# Reading an antibody interface on ferrous iron transport protein A

The surface covered by this antibody Fv runs from the end of a helix, through neighbouring loops, and onto the adjoining strands of bacterial ferrous iron transport protein A. It mixes hydrophobic side chains, exposed backbone and charged groups. All structures and binding effects described here are computed predictions, with no laboratory measurement behind them.

Target sequence: MGGPKTIALSSLSAGQRGVVRELQGGHRFISRLAVLGFTPGAEVLMVRNPGRGPLIVQVRDTRIALGQGEARRIFVSPSADGNRE

Starting design: VH: DVQLQESGPSLVKPSQTLSLTCSVTGDSIRYYYWSWIRKFPGNRLEYMGFVNYLGGTLYNPSLKSRISITRDTSKNQYYLDLNSVTTEDTATYYCANGALAYWGQGTLVTVSA VL: DIVLTQSPATLSVTPGNSVSLSCRASQSIYDLLHWYQQKSHESPRLLIKYTSERISGIPSRFSGSGSGTDFTLSINSVETEDFGMYFCQQGFQLPYTFGGGTKLEIK

Predicted complex (target, then binder):
């Protein structure tokens, strides 16, 4: 997976899945997102992405609202079938 | 089936620390989010916070200087500590999973001199 | 904090009739609205998640609808075991918040 392209979490459409690979930001940003469950290896499901305003992402058993700016700094590998992992 | 059960004292004096344990059976707490919620007299529910699968915590800002939520994955338990309690902290305390789908039975904690 | 306003505060109904319970949010919460039932001396029981997704084991007479700021829990043909408190809860913004509840009681 180190070679395959990653995309910003904000680029996932509703129903698409991914695995978090990298967060780009300062220590406060990375720490806050880690508290919310967004760390490398985390499986995510895009629940709602209107293109502007908050998006809703599911991590494990919890749905988390993120700003578009925050989601642009979280990079994921898209999952092959969108419903797995 | 996942089951949660609160335990701890039913009476706490003002200024002391309220400490509760949630024991989880039927699944490992290691992989999920785990919450504390309380219900005041008069039926008002308040979300207190969670501890997540990485051990990270998020607290209701109204409680942040007084609240601590921790876990012990080897005992399959997680904990609530609420410092410096007053009579306004009298409530029924519930543990629940992150989705708030599985709840413990609740334990009434009275704060009284 | 997002305020959820439930109405009516009390709803009296004869078993067999249908009812609707309202929950209104102070700002859009998309579809992240959940409904709970709480009977005396019991913990809250999740009925419906994400506005309309009925939890496994919940009778089909319960249904949810709405979006954005206005949400409804409907109970068709109320049964005697349905009496109790009903709460809505938003899962969009931390801290999560609950509505003040609607008491469903026998007429």
């Amino acid at each position: 997976m180190g070679g395959p392209k990653t995309i910003a979490l904000s680029s996932l459409s509703a129903g698409q899945r991914g695995v978090v690979r990298e967060l780009q930001g300062g220590h406060r940003f990375i720490s806050r997102l880690a508290v919310l469950g967004f760390t490398p290896g985390a499986e995510v499901l895009m629940v709602r992405n209107p293109g502007r305003g908050p998006l809703i992402v599911q991590v494990r058993d919890t749905r988390i609202a993120l700003g578009q700016g925050e989601a642009r700094r979280i990079f994921v590998s898209p999952s092959a079938d969108g419903n797995r992992e | 089936d996942v089951q949660l059960q609160e335990s701890g004292p039913s009476l706490v004096k003002p200024s002391q620390t309220l400490s509760l344990t949630c024991s989880v059976t039927g699944d490992s707490i290691r992989y999920y989010y785990w919450s504390w919620i309380r219900k005041f007299p008069g039926n008002r529910l308040e979300y207190m916070g969670f501890v997540n699968y990485l051990g990270g915590t998020l607290y209701n800002p109204s409680l942040k200087s007084r609240i601590s939520i921790t876990r012990d994955t080897s005992k399959n338990q997680y904990y609530l500590d609420l410092n410096s309690v007053t009579t306004e902290d009298t409530a029924t305390y519930y543990c629940a999973n992150g989705a708030l789908a599985y709840w413990g039975q609740g334990t009434l904690v009275t704060v009284s001199a | 904090d997002i305020v959820l306003t439930q109405s009516p505060a009390t709803l009296s109904v004869t078993p067999g009739n249908s009812v609707s319970l309202s929950c209104r949010a102070s700002q859009s919460i998309y579809d992240l609205l959940h409904w709970y039932q709480q009977k005396s001396h019991e913990s809250p029981r999740l009925l419906i998640k994400y506005t309309s997704e009925r939890i496994s084991g919940i009778p089909s007479r319960f249904s949810g609808s709405g979006s954005g700021t206005d949400f409804t829990l409907s109970i068709n043909s109320v049964e005697t075991e349905d009496f109790g408190m009903y709460f809505c809860q938003q899962g969009f913004q931390l801290p999560y918040t609950f509505g003040g509840g609607t008491k469903l009681e026998i007429k």

Residues are numbered sequentially along each chain, not by an antibody scheme. Initially, the heavy chain covers target Val35 to Thr39 and Val59 to Thr62, while the light chain meets target Pro54, Ile56 and Arg63. Each mutant is built on, and compared with, the incumbent: the best design so far.

## Mutant 1

With heavy-chain Asn52 to Trp and light-chain Phe92 to Ile, the binder likely ranks far below the incumbent. Asn52 originally hydrogen-bonds to the backbone of target Val35, and Phe92 rests against target Pro54. The mutant cannot be placed reliably, so its contacts are unknown. A bulky indole may be unable to replace a small amide against backbone, although losing the ring beside proline could also matter.

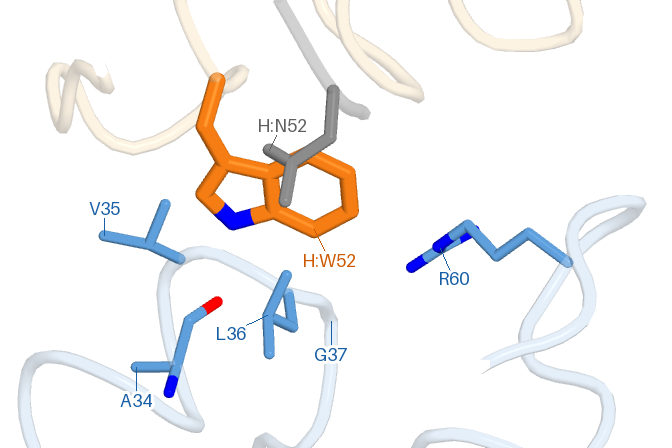
Heavy-chain Asn52 to Trp near target Ala34 to Gly37 and Arg60, with the old side chain gray, the new one orange and target residues blue. Dashes in these pictures mark polar contacts in a single prediction; the text goes by what most predictions agree on, which may be fewer bonds.

## Mutant 2

With heavy-chain Tyr53 to Asp and light-chain Leu32 to Ile introduced, predicted affinity falls sharply. In the incumbent, Tyr53 hydrogen-bonds to the backbone of target Gly37 and lies against Gly37, Val59 and Arg60, while Leu32 touches target Ile56. No dependable binding geometry emerges. Aspartate lacks the reach and broad face of tyrosine, a plausible cost that cannot be separated from the change in leucine's branching.

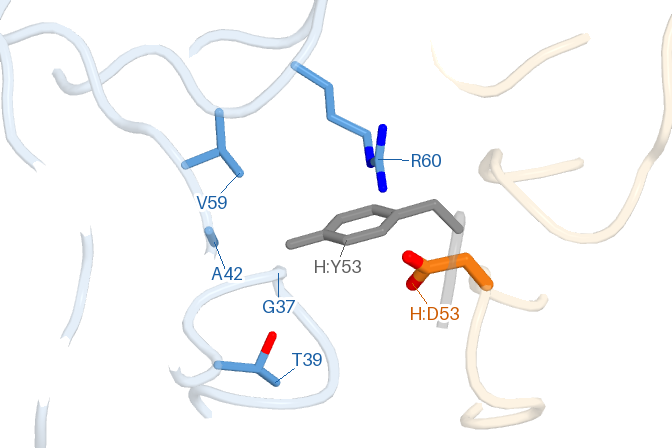
Heavy-chain Tyr53 to Asp near target Gly37, Thr39, Val59 and Arg60.

## Mutant 3

Modelled binding strength for heavy-chain Tyr33 to His with heavy-chain Thr57 to Ile seems lower than for the incumbent. Tyr33, in CDR-H1, contacts target Leu36, Arg60 and Thr62 and hydrogen-bonds to the Leu36 backbone, whereas Thr57 only grazes target Val35. The mutant's placement is uncertain, but the smaller, more polar histidine may fill this partly hydrophobic site poorly.

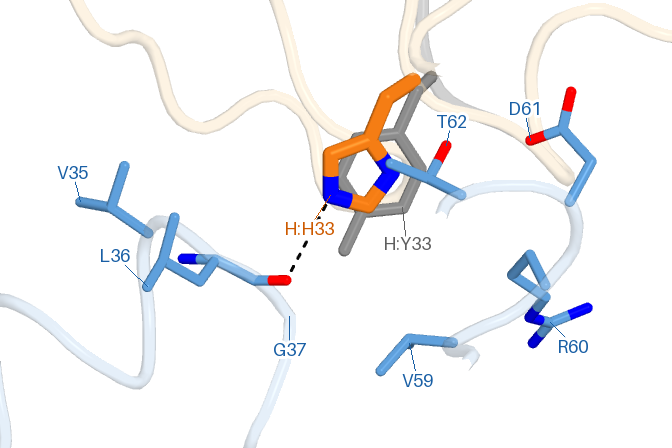
Heavy-chain Tyr33 to His near target Leu36, Arg60 and Thr62.

## Mutant 4

Given heavy-chain Asn52 to Trp and heavy-chain Leu54 to Ala, the mutant is expected to fall far short of the incumbent. The original residues supply a hydrogen bond to the backbone of target Val35 and packing against target Thr39, respectively. Again the complex is poorly defined. Tryptophan at heavy-chain 52 has now accompanied two large drops, which casts suspicion on it without isolating it.

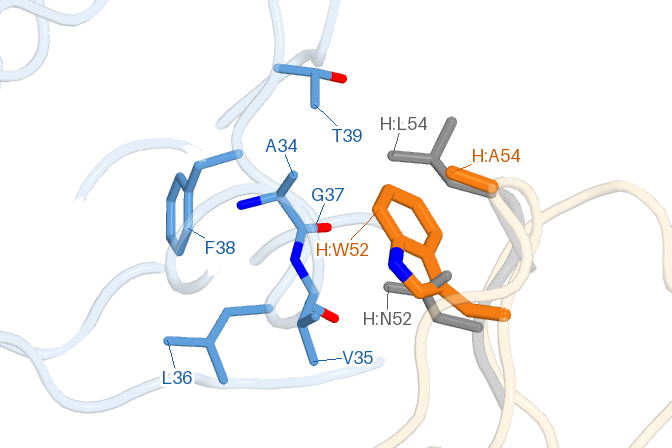
Heavy-chain Asn52 to Trp and Leu54 to Ala, laid onto the earlier design's pose near target Ala34 to Thr39.

## Mutant 5

With heavy-chain Tyr53 to Thr alone, the binder likely ranks far below the incumbent. Here the loss belongs to a single substitution, even though no trustworthy pose results. Threonine keeps a hydroxyl, but presumably cannot carry it to the backbone of target Gly37 or cover target Val59 and Arg60. Together with the aspartate mutant, this suggests that the site needs the ring's length and surface.

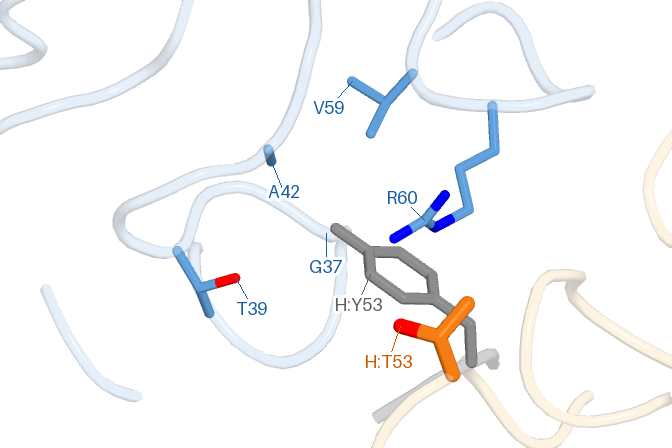
Heavy-chain Tyr53 to Thr near target Gly37, Thr39, Val59 and Arg60.

## Mutant 6

With light-chain Leu94 to Val and light-chain Tyr96 to Asp introduced, computed affinity drops steeply. In the incumbent, these CDR-L3 residues merely brush the target, Leu94 at Leu36 and Tyr96 at Thr62 and Arg63, and the mutant has no reliable pose. Such light contacts do not explain the result. One possibility is that aspartate disturbs the junction between the two antibody chains.

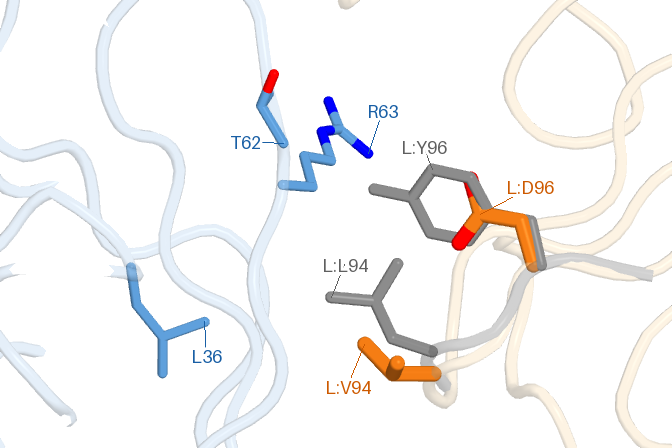
Light-chain Leu94 to Val and Tyr96 to Asp, laid onto the earlier design's pose near target Leu36, Thr62 and Arg63.

## Mutant 7

Predicted binding strength for heavy-chain Gly56 to Leu seems far higher than for the incumbent. Glycine makes no lasting contact, whereas leucine settles against target Ala34 and Val35 in the helix. Nearby, heavy-chain Phe50 now meets Val35, and heavy-chain Asn52 adds a hydrogen bond to the Ala34 backbone. Leucine appears to cover an unused hydrophobic patch and help seat the rest of CDR-H2. This mutant becomes the incumbent.

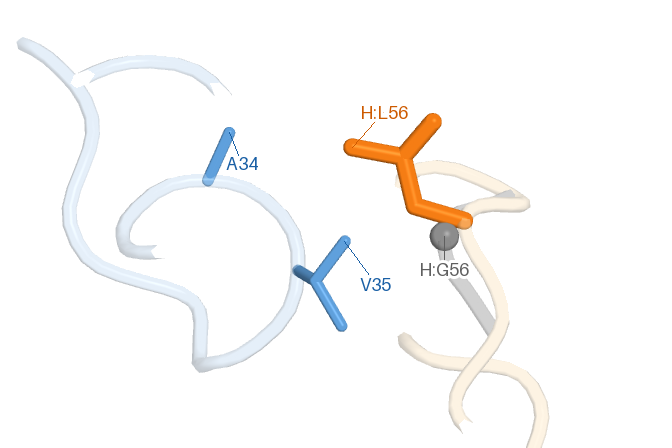
Heavy-chain Gly56 to Leu beside target Ala34 and Val35.

## Mutant 8

Given heavy-chain Tyr33 to Phe and heavy-chain Gly98 to Arg, the mutant is expected to surpass the incumbent. Phe33 keeps the packing on target Leu36 and Arg60, but gives up tyrosine's contact with target Thr62 and its hydrogen bonds to Leu36, Gly37 and Asp61. In CDR-H3, Arg98 trades glycine's backbone hydrogen bond to target Asp61 for a salt bridge, while also bonding to the Leu36 backbone and lying against Thr62.

Arginine thus seems to take over some of tyrosine's duties and add charge pairing, though neither substitution is tested alone. Elsewhere, heavy-chain Tyr53 gains a hydrogen bond to target Thr39 and the light chain engages target Arg63 more closely, while heavy-chain Tyr32, Tyr53 and Leu54 lose some packing. Both substitutions are carried forward.

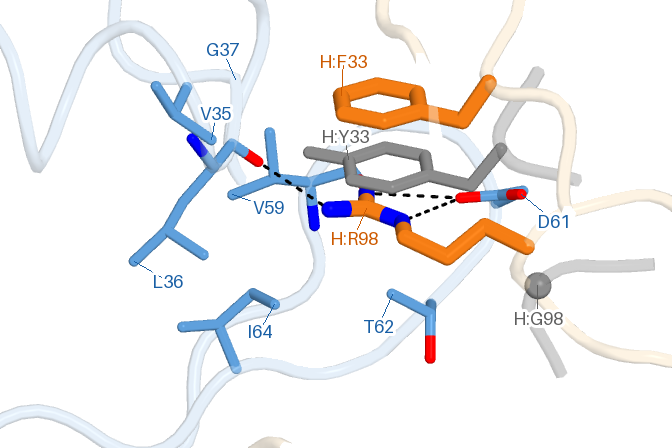
Heavy-chain Tyr33 to Phe and Gly98 to Arg near target Leu36, Gly37, Asp61 and Thr62.

## Mutant 9

With heavy-chain Leu54 to Arg, the binder likely ranks below the incumbent. Arginine packs against target Thr39, which leucine now only skims. However, heavy-chain Phe33 loses target Arg60, heavy-chain Arg98 loses its bond to the target Leu36 backbone, and light-chain Leu32 loses target Arg63. The gain at the edge seems to come at the expense of the centre.

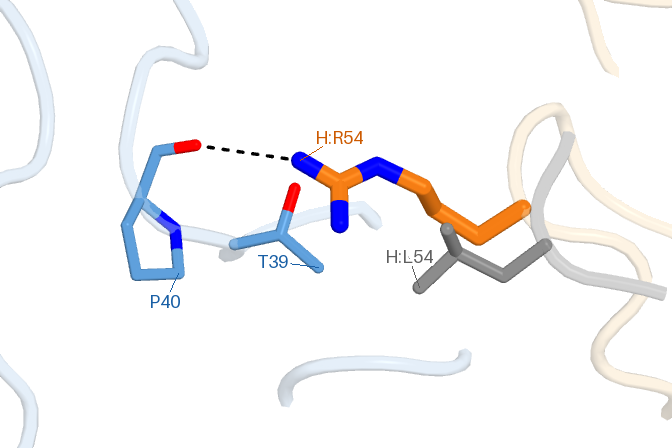
Heavy-chain Leu54 to Arg beside target Thr39 and Pro40.

## Mutant 10

With heavy-chain Leu54 to Arg and light-chain Tyr96 to Leu introduced, predicted affinity falls. This time Arg54 also hydrogen-bonds to target Thr39 and the Pro40 backbone, while Leu96 gives up tyrosine's faint contact with target Thr62. Heavy-chain Tyr32 and Tyr53 recover some packing, but Tyr53 loses its own bond to Thr39. The links from heavy-chain Arg98 to target Leu36 and light-chain Leu32 to target Arg63 vanish again, suggesting that Arg54 shifts the interface unfavorably despite its new bonds.

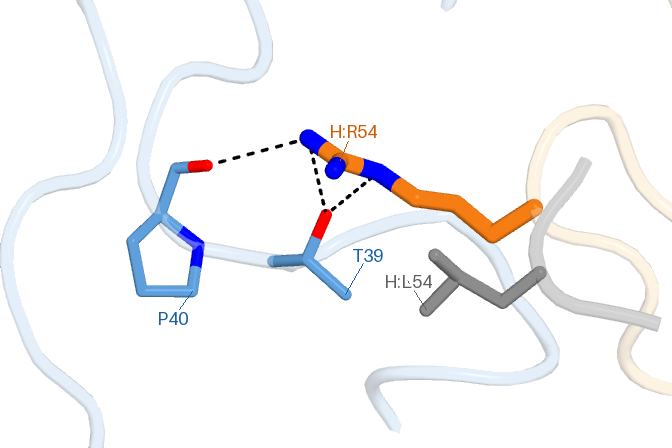
Heavy-chain Leu54 to Arg beside target Thr39 and Pro40.

## Mutant 11

Computed binding strength for heavy-chain Leu56 to Phe with light-chain Glu53 to Trp seems much lower than for the incumbent. Phe56 covers target Ala34 and Val35 as leucine does. Trp53 lies against target Arg63 but cannot reproduce glutamate's salt bridge, and heavy-chain Phe33 loses contact with target Arg60. The missing charge pair is the more obvious suspect, although the larger ring at the helix may contribute.

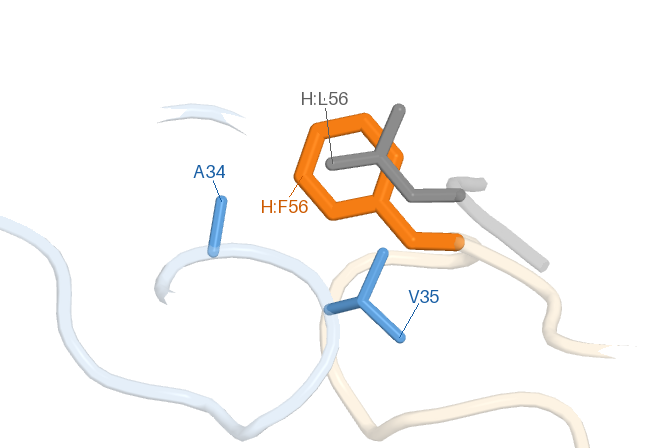
Heavy-chain Leu56 to Phe beside target Ala34 and Val35.

## Mutant 12

Given heavy-chain Tyr32 to Lys and light-chain Asp31 to Gly, the mutant is expected to bind more strongly than the incumbent. Neither tyrosine nor lysine holds a steady target contact here, and glycine removes aspartate's marginal touch on target Ile56 and Arg63. The contacts therefore leave the gain unexplained; loop shape or longer-range electrostatics could be involved. Both substitutions enter the incumbent.

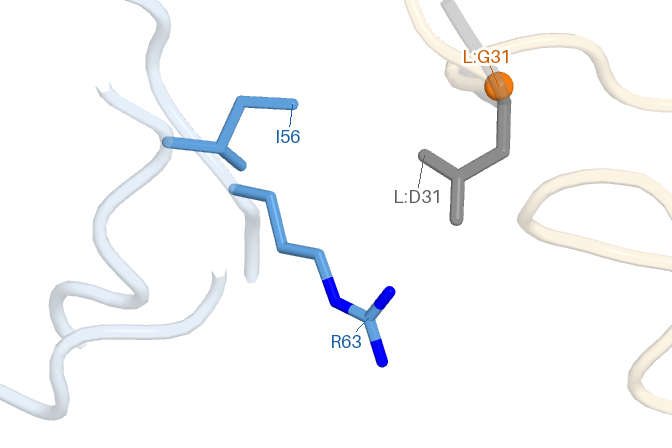
Light-chain Asp31 to Gly near target Ile56 and Arg63.

## Mutant 13

With heavy-chain Phe33 to Leu and light-chain Tyr50 to Leu, the binder likely ranks far below the incumbent. Phe33 rests on target Leu36 and Arg60, while Tyr50 lies along target Arg63 and hydrogen-bonds to its backbone and to target Thr62. The mutant has no settled placement. Leucine is hydrophobic but offers neither a flat face nor a hydroxyl, so either substitution could be responsible.

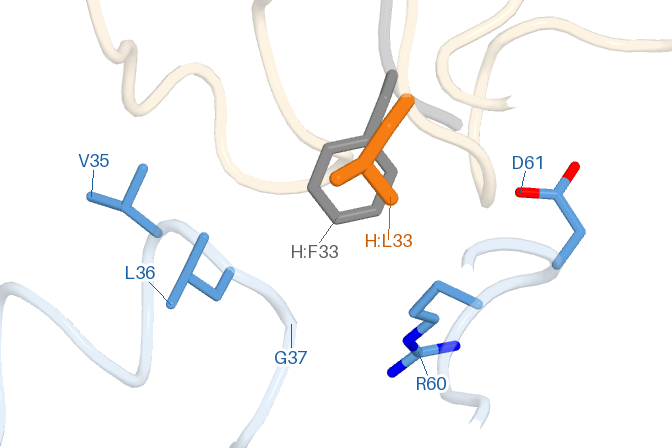
Heavy-chain Phe33 to Leu near target Leu36 and Arg60.

## Mutant 14

With heavy-chain Phe33 to Tyr and light-chain Glu53 to Asp introduced, modelled affinity falls sharply. The restored tyrosine hydrogen-bonds to the backbone of target Val35, Leu36 and Gly37 in place of phenylalanine's packing. Meanwhile, heavy-chain Tyr53 loses its hold on Gly37, and heavy-chain Arg98 loses a bond to the target Val59 backbone. The shorter Asp53 scarcely reaches target Arg63, so the salt bridge disappears. Tyrosine served in earlier incumbents, but its hydroxyl may now compete with its neighbours. The two effects cannot be separated.

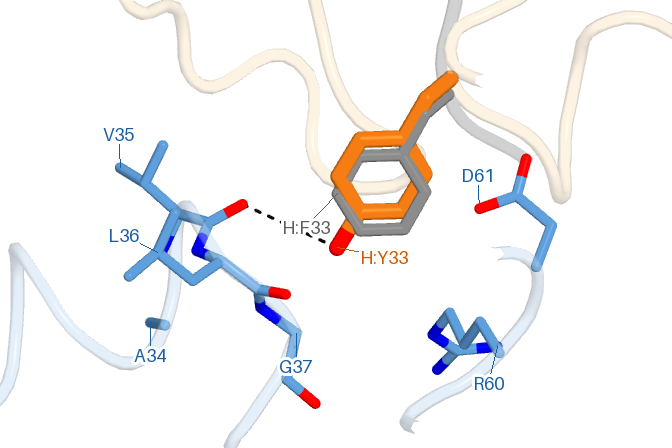
Heavy-chain Phe33 to Tyr near target Val35, Leu36, Gly37 and Arg60.

## Mutant 15

Predicted binding strength for heavy-chain Asn52 to Phe with light-chain Tyr30 to Val seems lower than for the incumbent. Phe52 leans on target Gly37 but forfeits asparagine's bonds to the backbone of target Ala34 and Val35. Its neighbour, heavy-chain Tyr53, loses both Gly37 and target Thr39. Val30 keeps tyrosine's contacts with target Arg48 and Pro54 and adds Ile56. The damage thus appears to centre on CDR-H2, consistent with both Trp52 mutants.

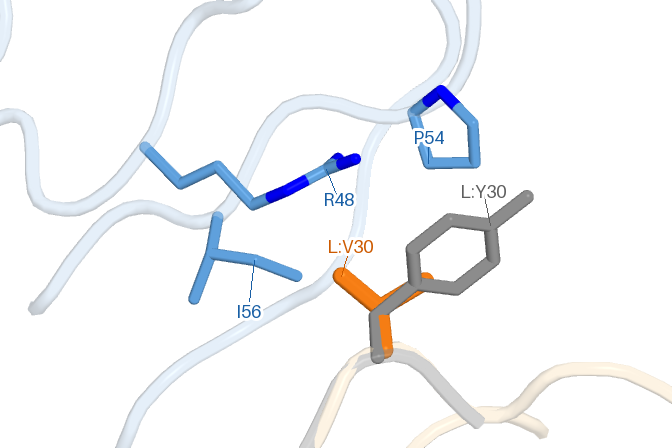
Light-chain Tyr30 to Val near target Arg48, Pro54 and Ile56.

## What this target wants from a binder

The best design is mutant 12, which has a confidently modelled interface and is predicted to bind far better than the start. It carries heavy-chain Tyr32 to Lys, Tyr33 to Phe, Gly56 to Leu and Gly98 to Arg, plus light-chain Asp31 to Gly.

Final design: VH: DVQLQESGPSLVKPSQTLSLTCSVTGDSIRYKFWSWIRKFPGNRLEYMGFVNYLGLTLYNPSLKSRISITRDTSKNQYYLDLNSVTTEDTATYYCANRALAYWGQGTLVTVSA VL: DIVLTQSPATLSVTPGNSVSLSCRASQSIYGLLHWYQQKSHESPRLLIKYTSERISGIPSRFSGSGSGTDFTLSINSVETEDFGMYFCQQGFQLPYTFGGGTKLEIK

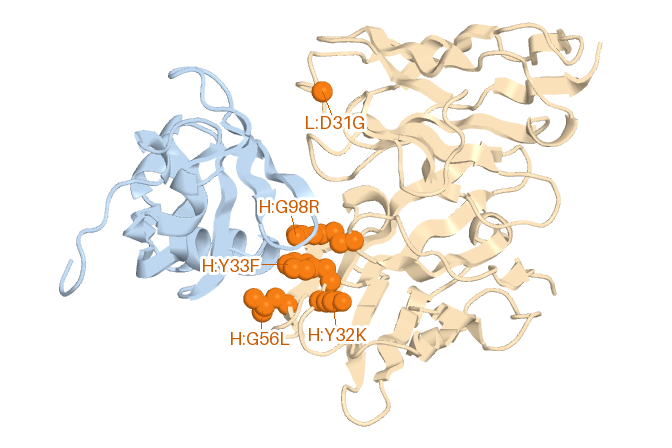
The final complex, with the target pale blue, the binder pale orange and side chains that differ from the start as orange spheres.

At target Ala34 and Val35, the predictions favor hydrophobic cover from heavy-chain Leu56, supported by Phe50 and Leu58, with the small amide of Asn52 bonding to backbone. At target Gly37, Thr39 and Arg60, they favor the long, hydroxyl-bearing ring of heavy-chain Tyr53. Leu56 and Tyr53 have the clearest support, since single substitutions test those positions.

In the centre, the favored pairing is heavy-chain Phe33 against target Leu36 and Arg60, with heavy-chain Arg98 answering target Asp61. Around target Arg63, the predictions favor light-chain Tyr50 and Leu32, together with an acid long enough to form a salt bridge, Glu53. Light-chain Tyr30 and Phe92 cover target Pro54.

They disfavor short side chains at heavy-chain 53 and arginine at heavy-chain 54. On the weaker evidence of paired substitutions, they also argue against bulky rings at heavy-chain 52, histidine or leucine at heavy-chain 33, aspartate at light-chain 96, and breaking the salt bridge to target Arg63.